# Substitutions in a nanobody against a Rhizobiaceae YPEB domain protein

The target is a peptidase propeptide and YPEB domain-containing protein from Rhizobiaceae, possibly one domain of it: MLNRLIPLALLSAILAAAPQAHADDDHLDRLRDAVSRGEVMPLSKLQDEVRRAFPGEIIKVELDEDDDRFIYEFKVLKANGRLVEIEMDAKDGRVLDVDTDDDDD

The starting binder is a nanobody of 118 residues: EVQLVESGGGLVQPGGSLTLSCAASGSISRFVYMAWYRQAPGKKRELVAGIMDSGSTYYMDSVKGRFTISRDNAKNSVYLQMNSLRAEDTAVYYCAAVTGGDTLKKYWGQGTLVTVSS

Computed backbone of the complex, before any changes:
Amino acid sequence: MLNRLIPLALLSAILAAAPQAHADDDHLDRLRDAVSRGEVMPLSKLQDEVRRAFPGEIIKVELDEDDDRFIYEFKVLKANGRLVEIEMDAKDGRVLDVDTDDDDD
Amino acid sequence: EVQLVESGGGLVQPGGSLTLSCAASGSISRFVYMAWYRQAPGKKRELVAGIMDSGSTYYMDSVKGRFTISRDNAKNSVYLQMNSLRAEDTAVYYCAAVTGGDTLKKYWGQGTLVTVSS
Repeated sequence: MLNRLIPLALLSAILAAAPQAHADDDHLDRLRDAVSRGEVMPLSKLQDEVRRAFPGEIIKVELDEDDDRFIYEFKVLKANGRLVEIEMDAKDGRVLDVDTDDDDD
Repeated sequence: EVQLVESGGGLVQPGGSLTLSCAASGSISRFVYMAWYRQAPGKKRELVAGIMDSGSTYYMDSVKGRFTISRDNAKNSVYLQMNSLRAEDTAVYYCAAVTGGDTLKKYWGQGTLVTVSS
């Protein structure tokens, strides 16, 4: 179970030149500000680390704000159909938690 | 079948030190993520520290600078060096590990009790 409060529609730092006219969500504005101040790592760098550690297809990326920090959450679908969920601190890319789709097997 | 076995818990005075160890037994597995969690009576289990196979580490704020997680990949083992222990560190400590590769699974140990009491 994911421990996030609010899912976000994620715009990556690679799209920082994209028009900002379509997303008036306060979360997107805070995300843009954090990226511009270097408080959130570019998504592409974090995705590379996730693919290295958990080979498979990243099927979901979510950026959430938890009290005092931004957290990236990745879902990776492995070739055998298993799912892994990774939470990373968005500032420095440290892995905060790893869960599988296997509850208590 | 893989089992995680913790050891090193015990009674220690405030300011003291303990080293927790956790080793996998059973079938040979390589873990991409290993971690220590703790649960005090009446509280929810919380992540204390985690370590990736790359060596990248994470610590909860209240233990930074006092606890050090490390791993020995050849032995499928993870360690938690706990220094400057405080009463609030009293808990059952659980080892956890996640396999990579074709078999993806998270394993848990049975726990080892750490009591910090004067």

Numbering runs sequentially along each chain and follows no antibody scheme. All structures and binding changes here are computed predictions, not observations.

The site centers on a target strand carrying hydrophobic V95, L96 and V98 alongside acidic D97 and D99. Around it lie the target's helical R52, loop residues F54, N80 and R94, and strand residues R69, K78 and R82. The nanobody meets this surface with its three binding loops, CDR1 to CDR3, and its framework residues Y37 and L47. Each candidate is made from and compared with the parent sequence, meaning the best design so far.

1. Applied to this binder, D53Q is predicted to be detrimental to binding. In the parent sequence, D53 of CDR2 forms a salt bridge with target R52. Glutamine can hydrogen bond but has no charge, so losing that pairing is the likely cost.

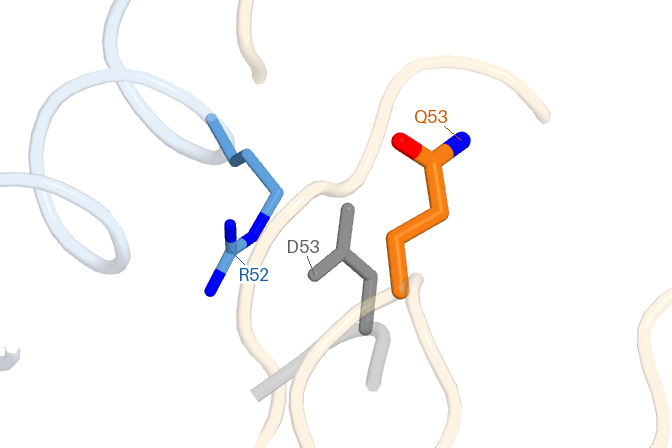
D53Q beside target R52, with the old side chain in gray, the new one in orange and target residues in blue. Dashes in these pictures mark polar contacts in a single prediction; the text counts only contacts that most of the models share.

2. The predicted binding outlook for Y33V/Y58D is negative. Binder Y33 in CDR1 rests against target V95 and V98, while binder Y58 in CDR2 touches target L96 and hydrogen bonds to R69. Two aromatic rings go at once and the candidate cannot be placed reliably, so neither substitution can be blamed alone.

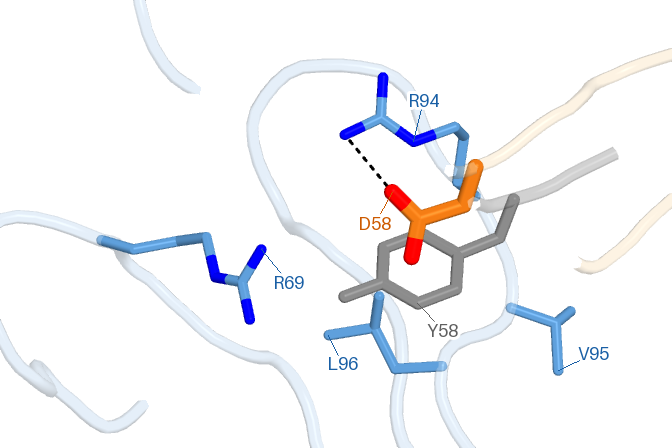
Y58D with target R69, R94, V95 and L96.

3. Grafting M52D onto the parent sequence is expected to loosen its grip. M52 of CDR2 lies against target V95. Aspartate would bring a charge to this nonpolar contact, where shedding its water is probably costly.

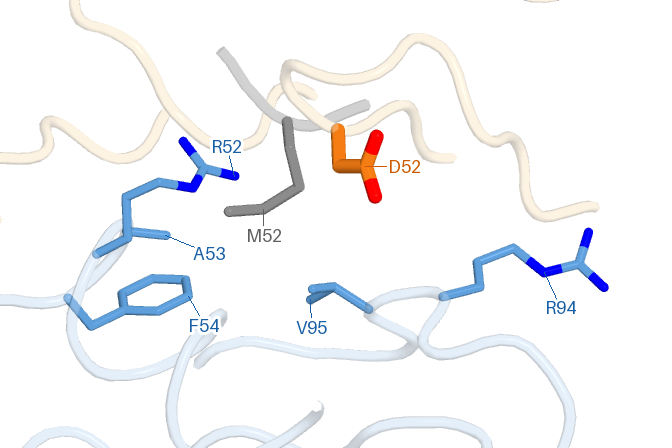
M52D with target R52, F54 and V95.

4. D102R weakens predicted binding. D102 of CDR3 makes a backbone hydrogen bond to target N80. Arginine reverses the charge near target K78, which may be unfavorable, but no dependable structure of the candidate confirms this.

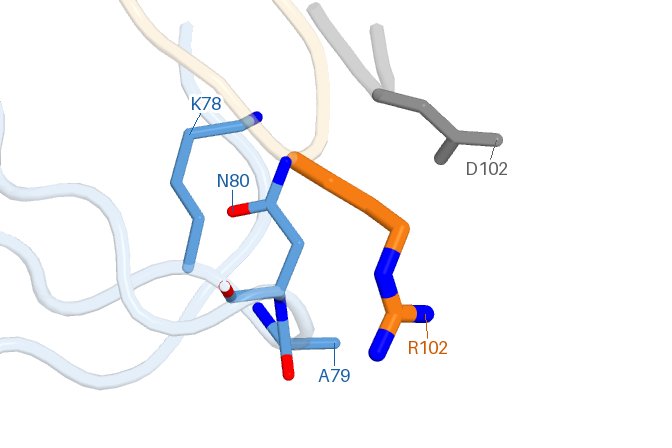
D102R overlaid on the parent's pose, with target K78, A79 and N80.

5. Y33L/T57V leaves the binder's modelled hold looser than the parent's. Leucine replaces the ring that covers target V95 and V98, while valine removes the hydroxyl from binder T57, which has a backbone hydrogen bond to target R94. Either change could contribute.

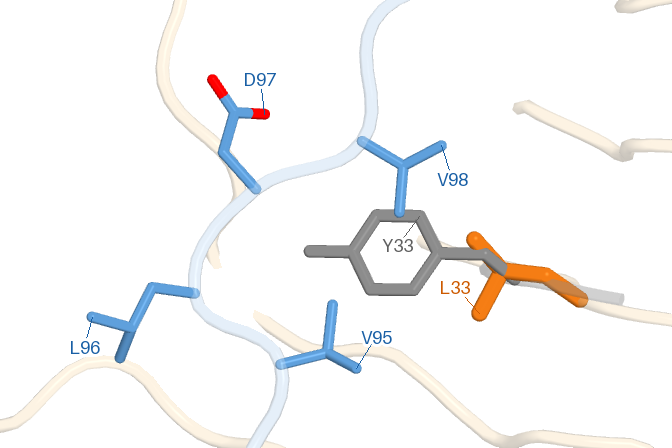
Y33L with target V95, L96, D97 and V98.

6. Compared with the parent sequence, V32W/L104T produces looser predicted binding. Binder V32 touches target F54. Binder L104 sits among target K78, R82, V84 and T100, with a backbone hydrogen bond to R82. Tryptophan may be too bulky beside F54, though the two effects cannot be separated.

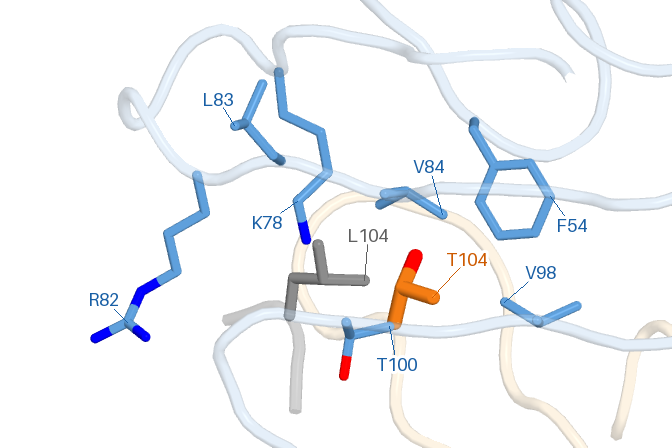
L104T with target K78, R82, V84 and T100.

7. In this binder, D53T/Y58E is predicted to harm binding. Threonine cannot keep the salt bridge to target R52, and glutamate puts a charge where tyrosine meets target L96. The first change echoes candidate 1, while the share of the second is unknown.

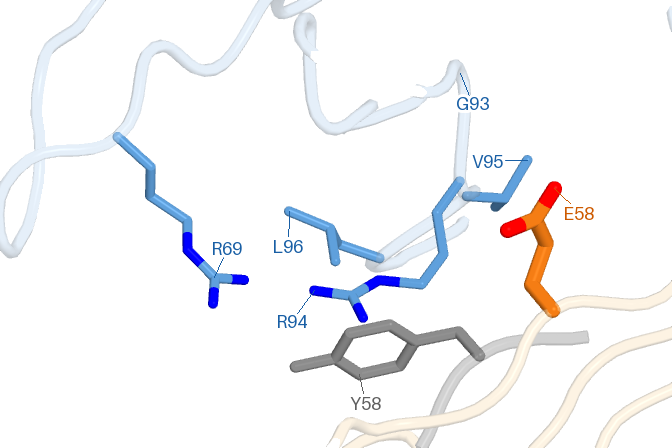
Y58E with target R69, R94, V95 and L96.

8. For M52N, the computed outlook is negative. Asparagine is neutral, yet it fares poorly as aspartate does, so charge cannot be the whole explanation. Both results suggest that target V95 prefers a longer, nonpolar partner.

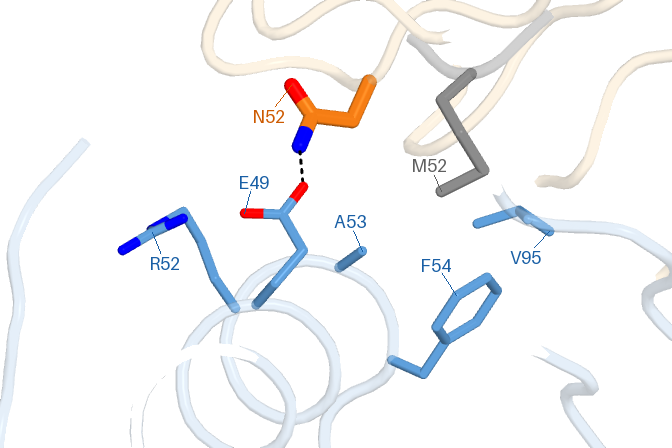
M52N with target A53, F54 and V95.

9. Introducing D53T alone loosens the parent's predicted grip. This part of candidate 7 is therefore harmful without Y58E. Like glutamine, threonine offers target R52 no negative charge, which again points to the salt bridge.

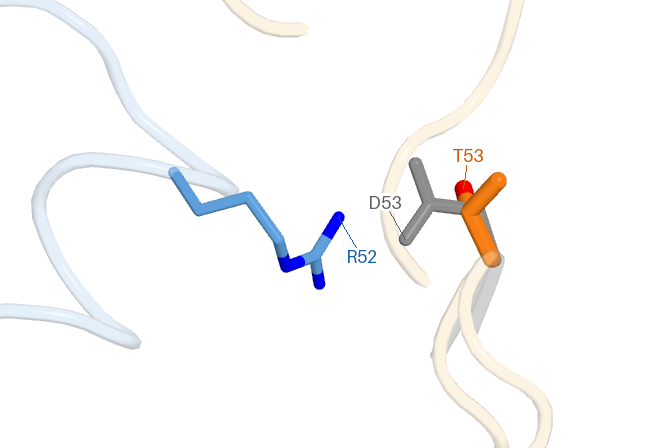
D53T overlaid on the parent's pose, with target R52.

10. Y33L by itself is expected to weaken binding, so candidate 5 need not owe its result to T57V. Leucine is hydrophobic but lacks tyrosine's broad, flat face, and probably covers target V95 and V98 less well.

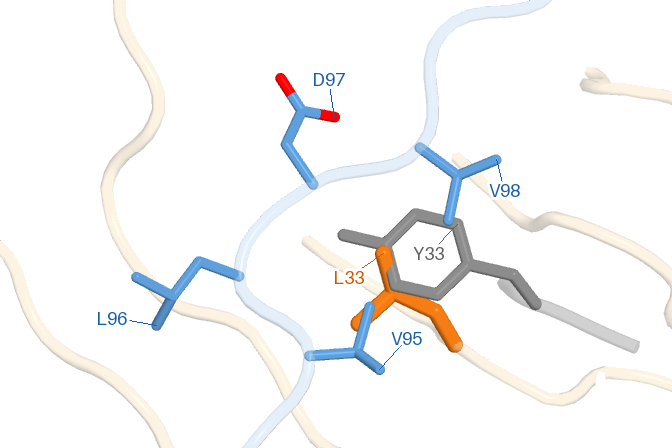
Y33L beside the target stretch from V95 to V98.

11. Y33T/Y58I leaves the modelled hold on the target looser. Branched side chains replace the rings that meet target V95, L96 and V98. Given Y33L, shrinking binder position 33 is a plausible cause, and the effect of Y58I stays unresolved.

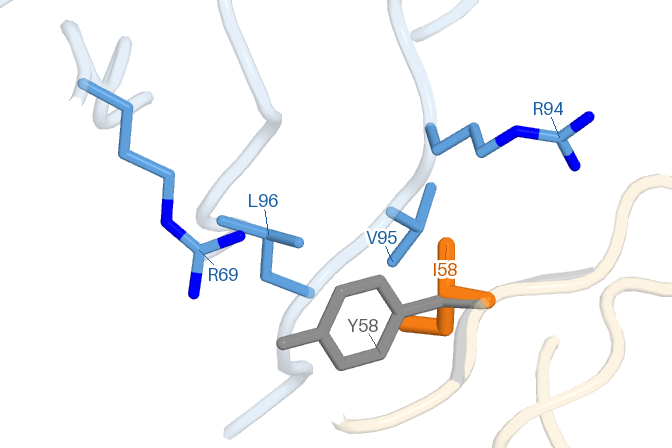
Y58I overlaid on the parent's pose, with target R69, R94, V95 and L96.

12. Against the parent sequence, V98A/G101D produces roughly equivalent predicted binding. Binder V98 packs against the target's own V98, which alanine only grazes. Binder G101 has a backbone hydrogen bond to target K78, which D101 scarcely reaches. Hydrogen bonds from binder Y58 and L104 to target R69 and R82 also disappear. The contacts do not explain why these losses are tolerated, and the pair is not kept.

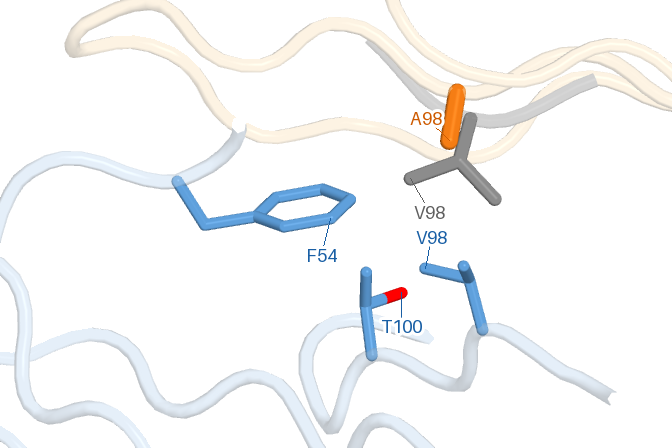
Binder V98A with target F54, V98 and T100.

13. Applied to the parent sequence, D53N/T57S is predicted to be detrimental. Asparagine keeps aspartate's shape but not its charge, consistent with target R52 needing an acidic partner. Serine could in principle preserve the backbone bond to target R94, but its effect is not isolated.

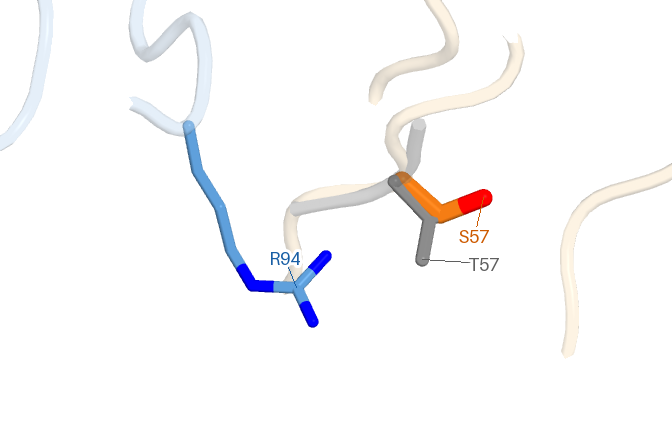
T57S overlaid on the parent's pose, with target R94.

14. The binding outlook computed for V98I/K105Y is negative. Isoleucine adds bulk against target V98, and tyrosine gives up the salt bridge between binder K105 and target D105. With no trustworthy bound arrangement, crowding and lost charge pairing both remain possible.

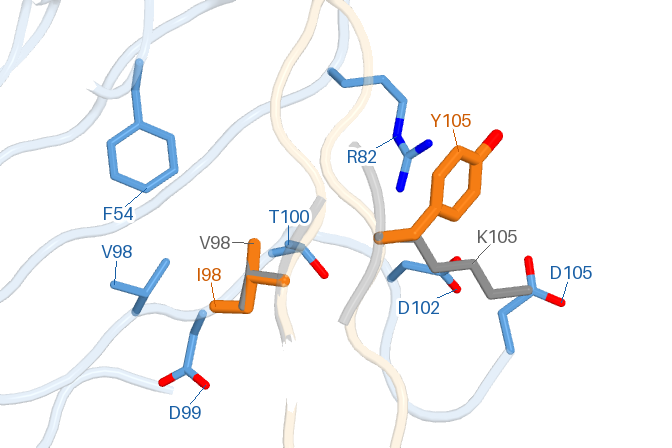
V98I/K105Y overlaid on the parent's pose, with target F54, V98, T100 and D105.

15. Placing D102S in the parent sequence loosens its modelled grip. Aspartate's backbone bond to target N80 does not explain this side-chain preference. Since small serine and large arginine both do worse, the negative charge or its influence on loop shape may matter. The starting design is still the parent.

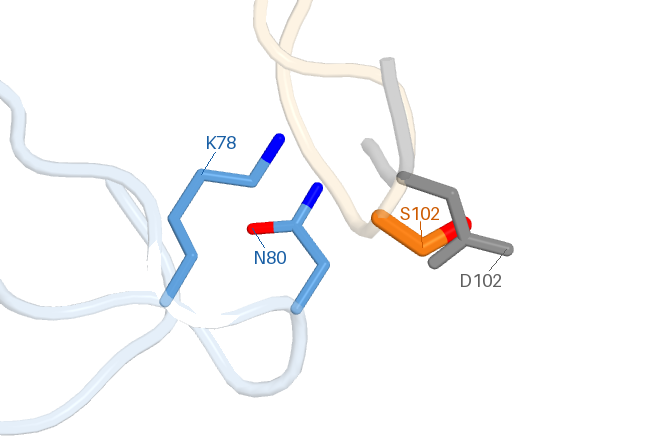
D102S with target K78 and N80.

16. L104G greatly improves predicted binding and becomes the parent sequence. Glycine gives up nearly all of leucine's contact with target K78, R82, V84 and T100, including the backbone bond to R82. Elsewhere, binder Y33 gains contact with target D97, and binder T103 gains a backbone hydrogen bond to target N80. Binder L47 parts from target L96, and binder Y58 loses its bond to target R69. Glycine's small size and backbone freedom may let CDR3 settle more comfortably. A side chain with many contacts is not necessarily a helpful one.

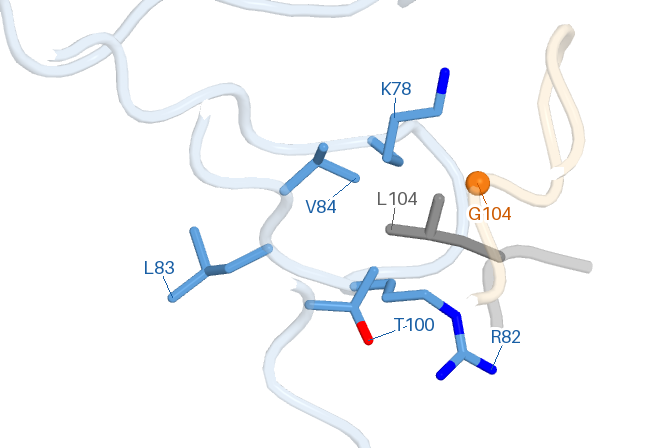
L104G with target K78, R82, V84 and T100.

17. Y33W/G101D leaves the predicted hold tighter than the new parent's, and both substitutions are carried forward. Tryptophan lies on target V95, D97 and V98, as tyrosine does. Binder D101 keeps the backbone bond to target K78, while binder D102 loses its bond to target N80. A larger ring may cover the strand better, and aspartate may complement K78, but neither can take the credit alone.

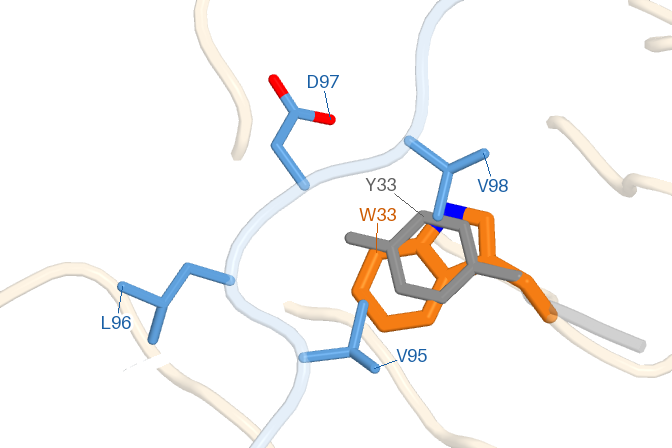
Y33W with target V95, L96, D97 and V98.

18. Relative to the parent sequence, V32I/T57R produces about the same computed binding. Isoleucine touches target A53 and F54, just as valine does in this parent. Arginine loses threonine's backbone bond to target R94 and hardly meets that residue. The effects may be small or may cancel, and the parent stays.

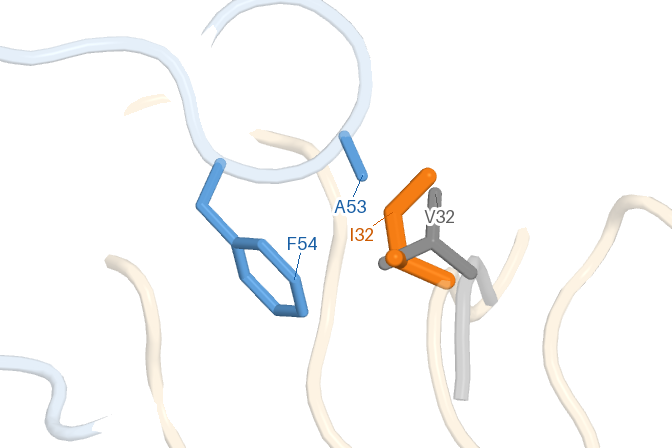
V32I with target A53 and F54.

19. Applied to this binder, Y58A is predicted to be beneficial, and it is kept. In the parent sequence, tyrosine leans on target R94 and L96 but no longer bonds to R69. Alanine retains the L96 contact, and binder W33 now reaches L96 too. Removing the ring may allow a closer fit on the strand. The gain comes despite like charges drawing together: binder D61 with target D67, and binder K64 with target R69.

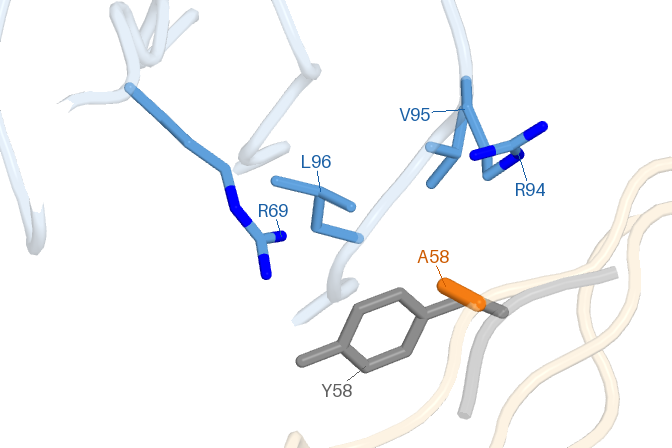
Y58A with target R69, R94, V95 and L96.

The best design overall carries Y33W/Y58A/G101D/L104G. Its interface is modelled with confidence, and it is predicted to bind far better than the start.

Its sequence is: EVQLVESGGGLVQPGGSLTLSCAASGSISRFVWMAWYRQAPGKKRELVAGIMDSGSTAYMDSVKGRFTISRDNAKNSVYLQMNSLRAEDTAVYYCAAVTGDDTGKKYWGQGTLVTVSS

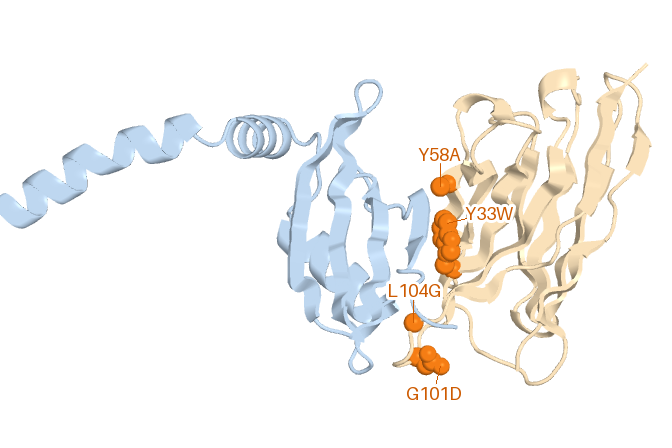
The whole final complex, with the target in pale blue, the binder in pale orange and side chains that differ from the start as orange spheres.

The predictions favor a binder that covers the target stretch from V95 to V98 with a broad aromatic side chain at position 33. Nonpolar binder residues support it: M52 against target F54 and V95, V32 against target A53 and F54, and V98 against target V98. Polar contacts surround this patch. Binder D53 pairs with target R52, binder K106 pairs with target D99, and binder Y37 hydrogen bonds to target D97 and the V98 backbone. Binder T57, D101 and T103 add backbone hydrogen bonds to target R94, K78, N80 and R82.

The predictions also favor glycine at binder position 104 and, with the other retained substitutions present, alanine at 58. They argue against a smaller aliphatic residue at 33, a short polar one at 52 and loss of the negative charge at 53. At least in the starting loop, replacing binder D102 with serine or arginine is also best avoided.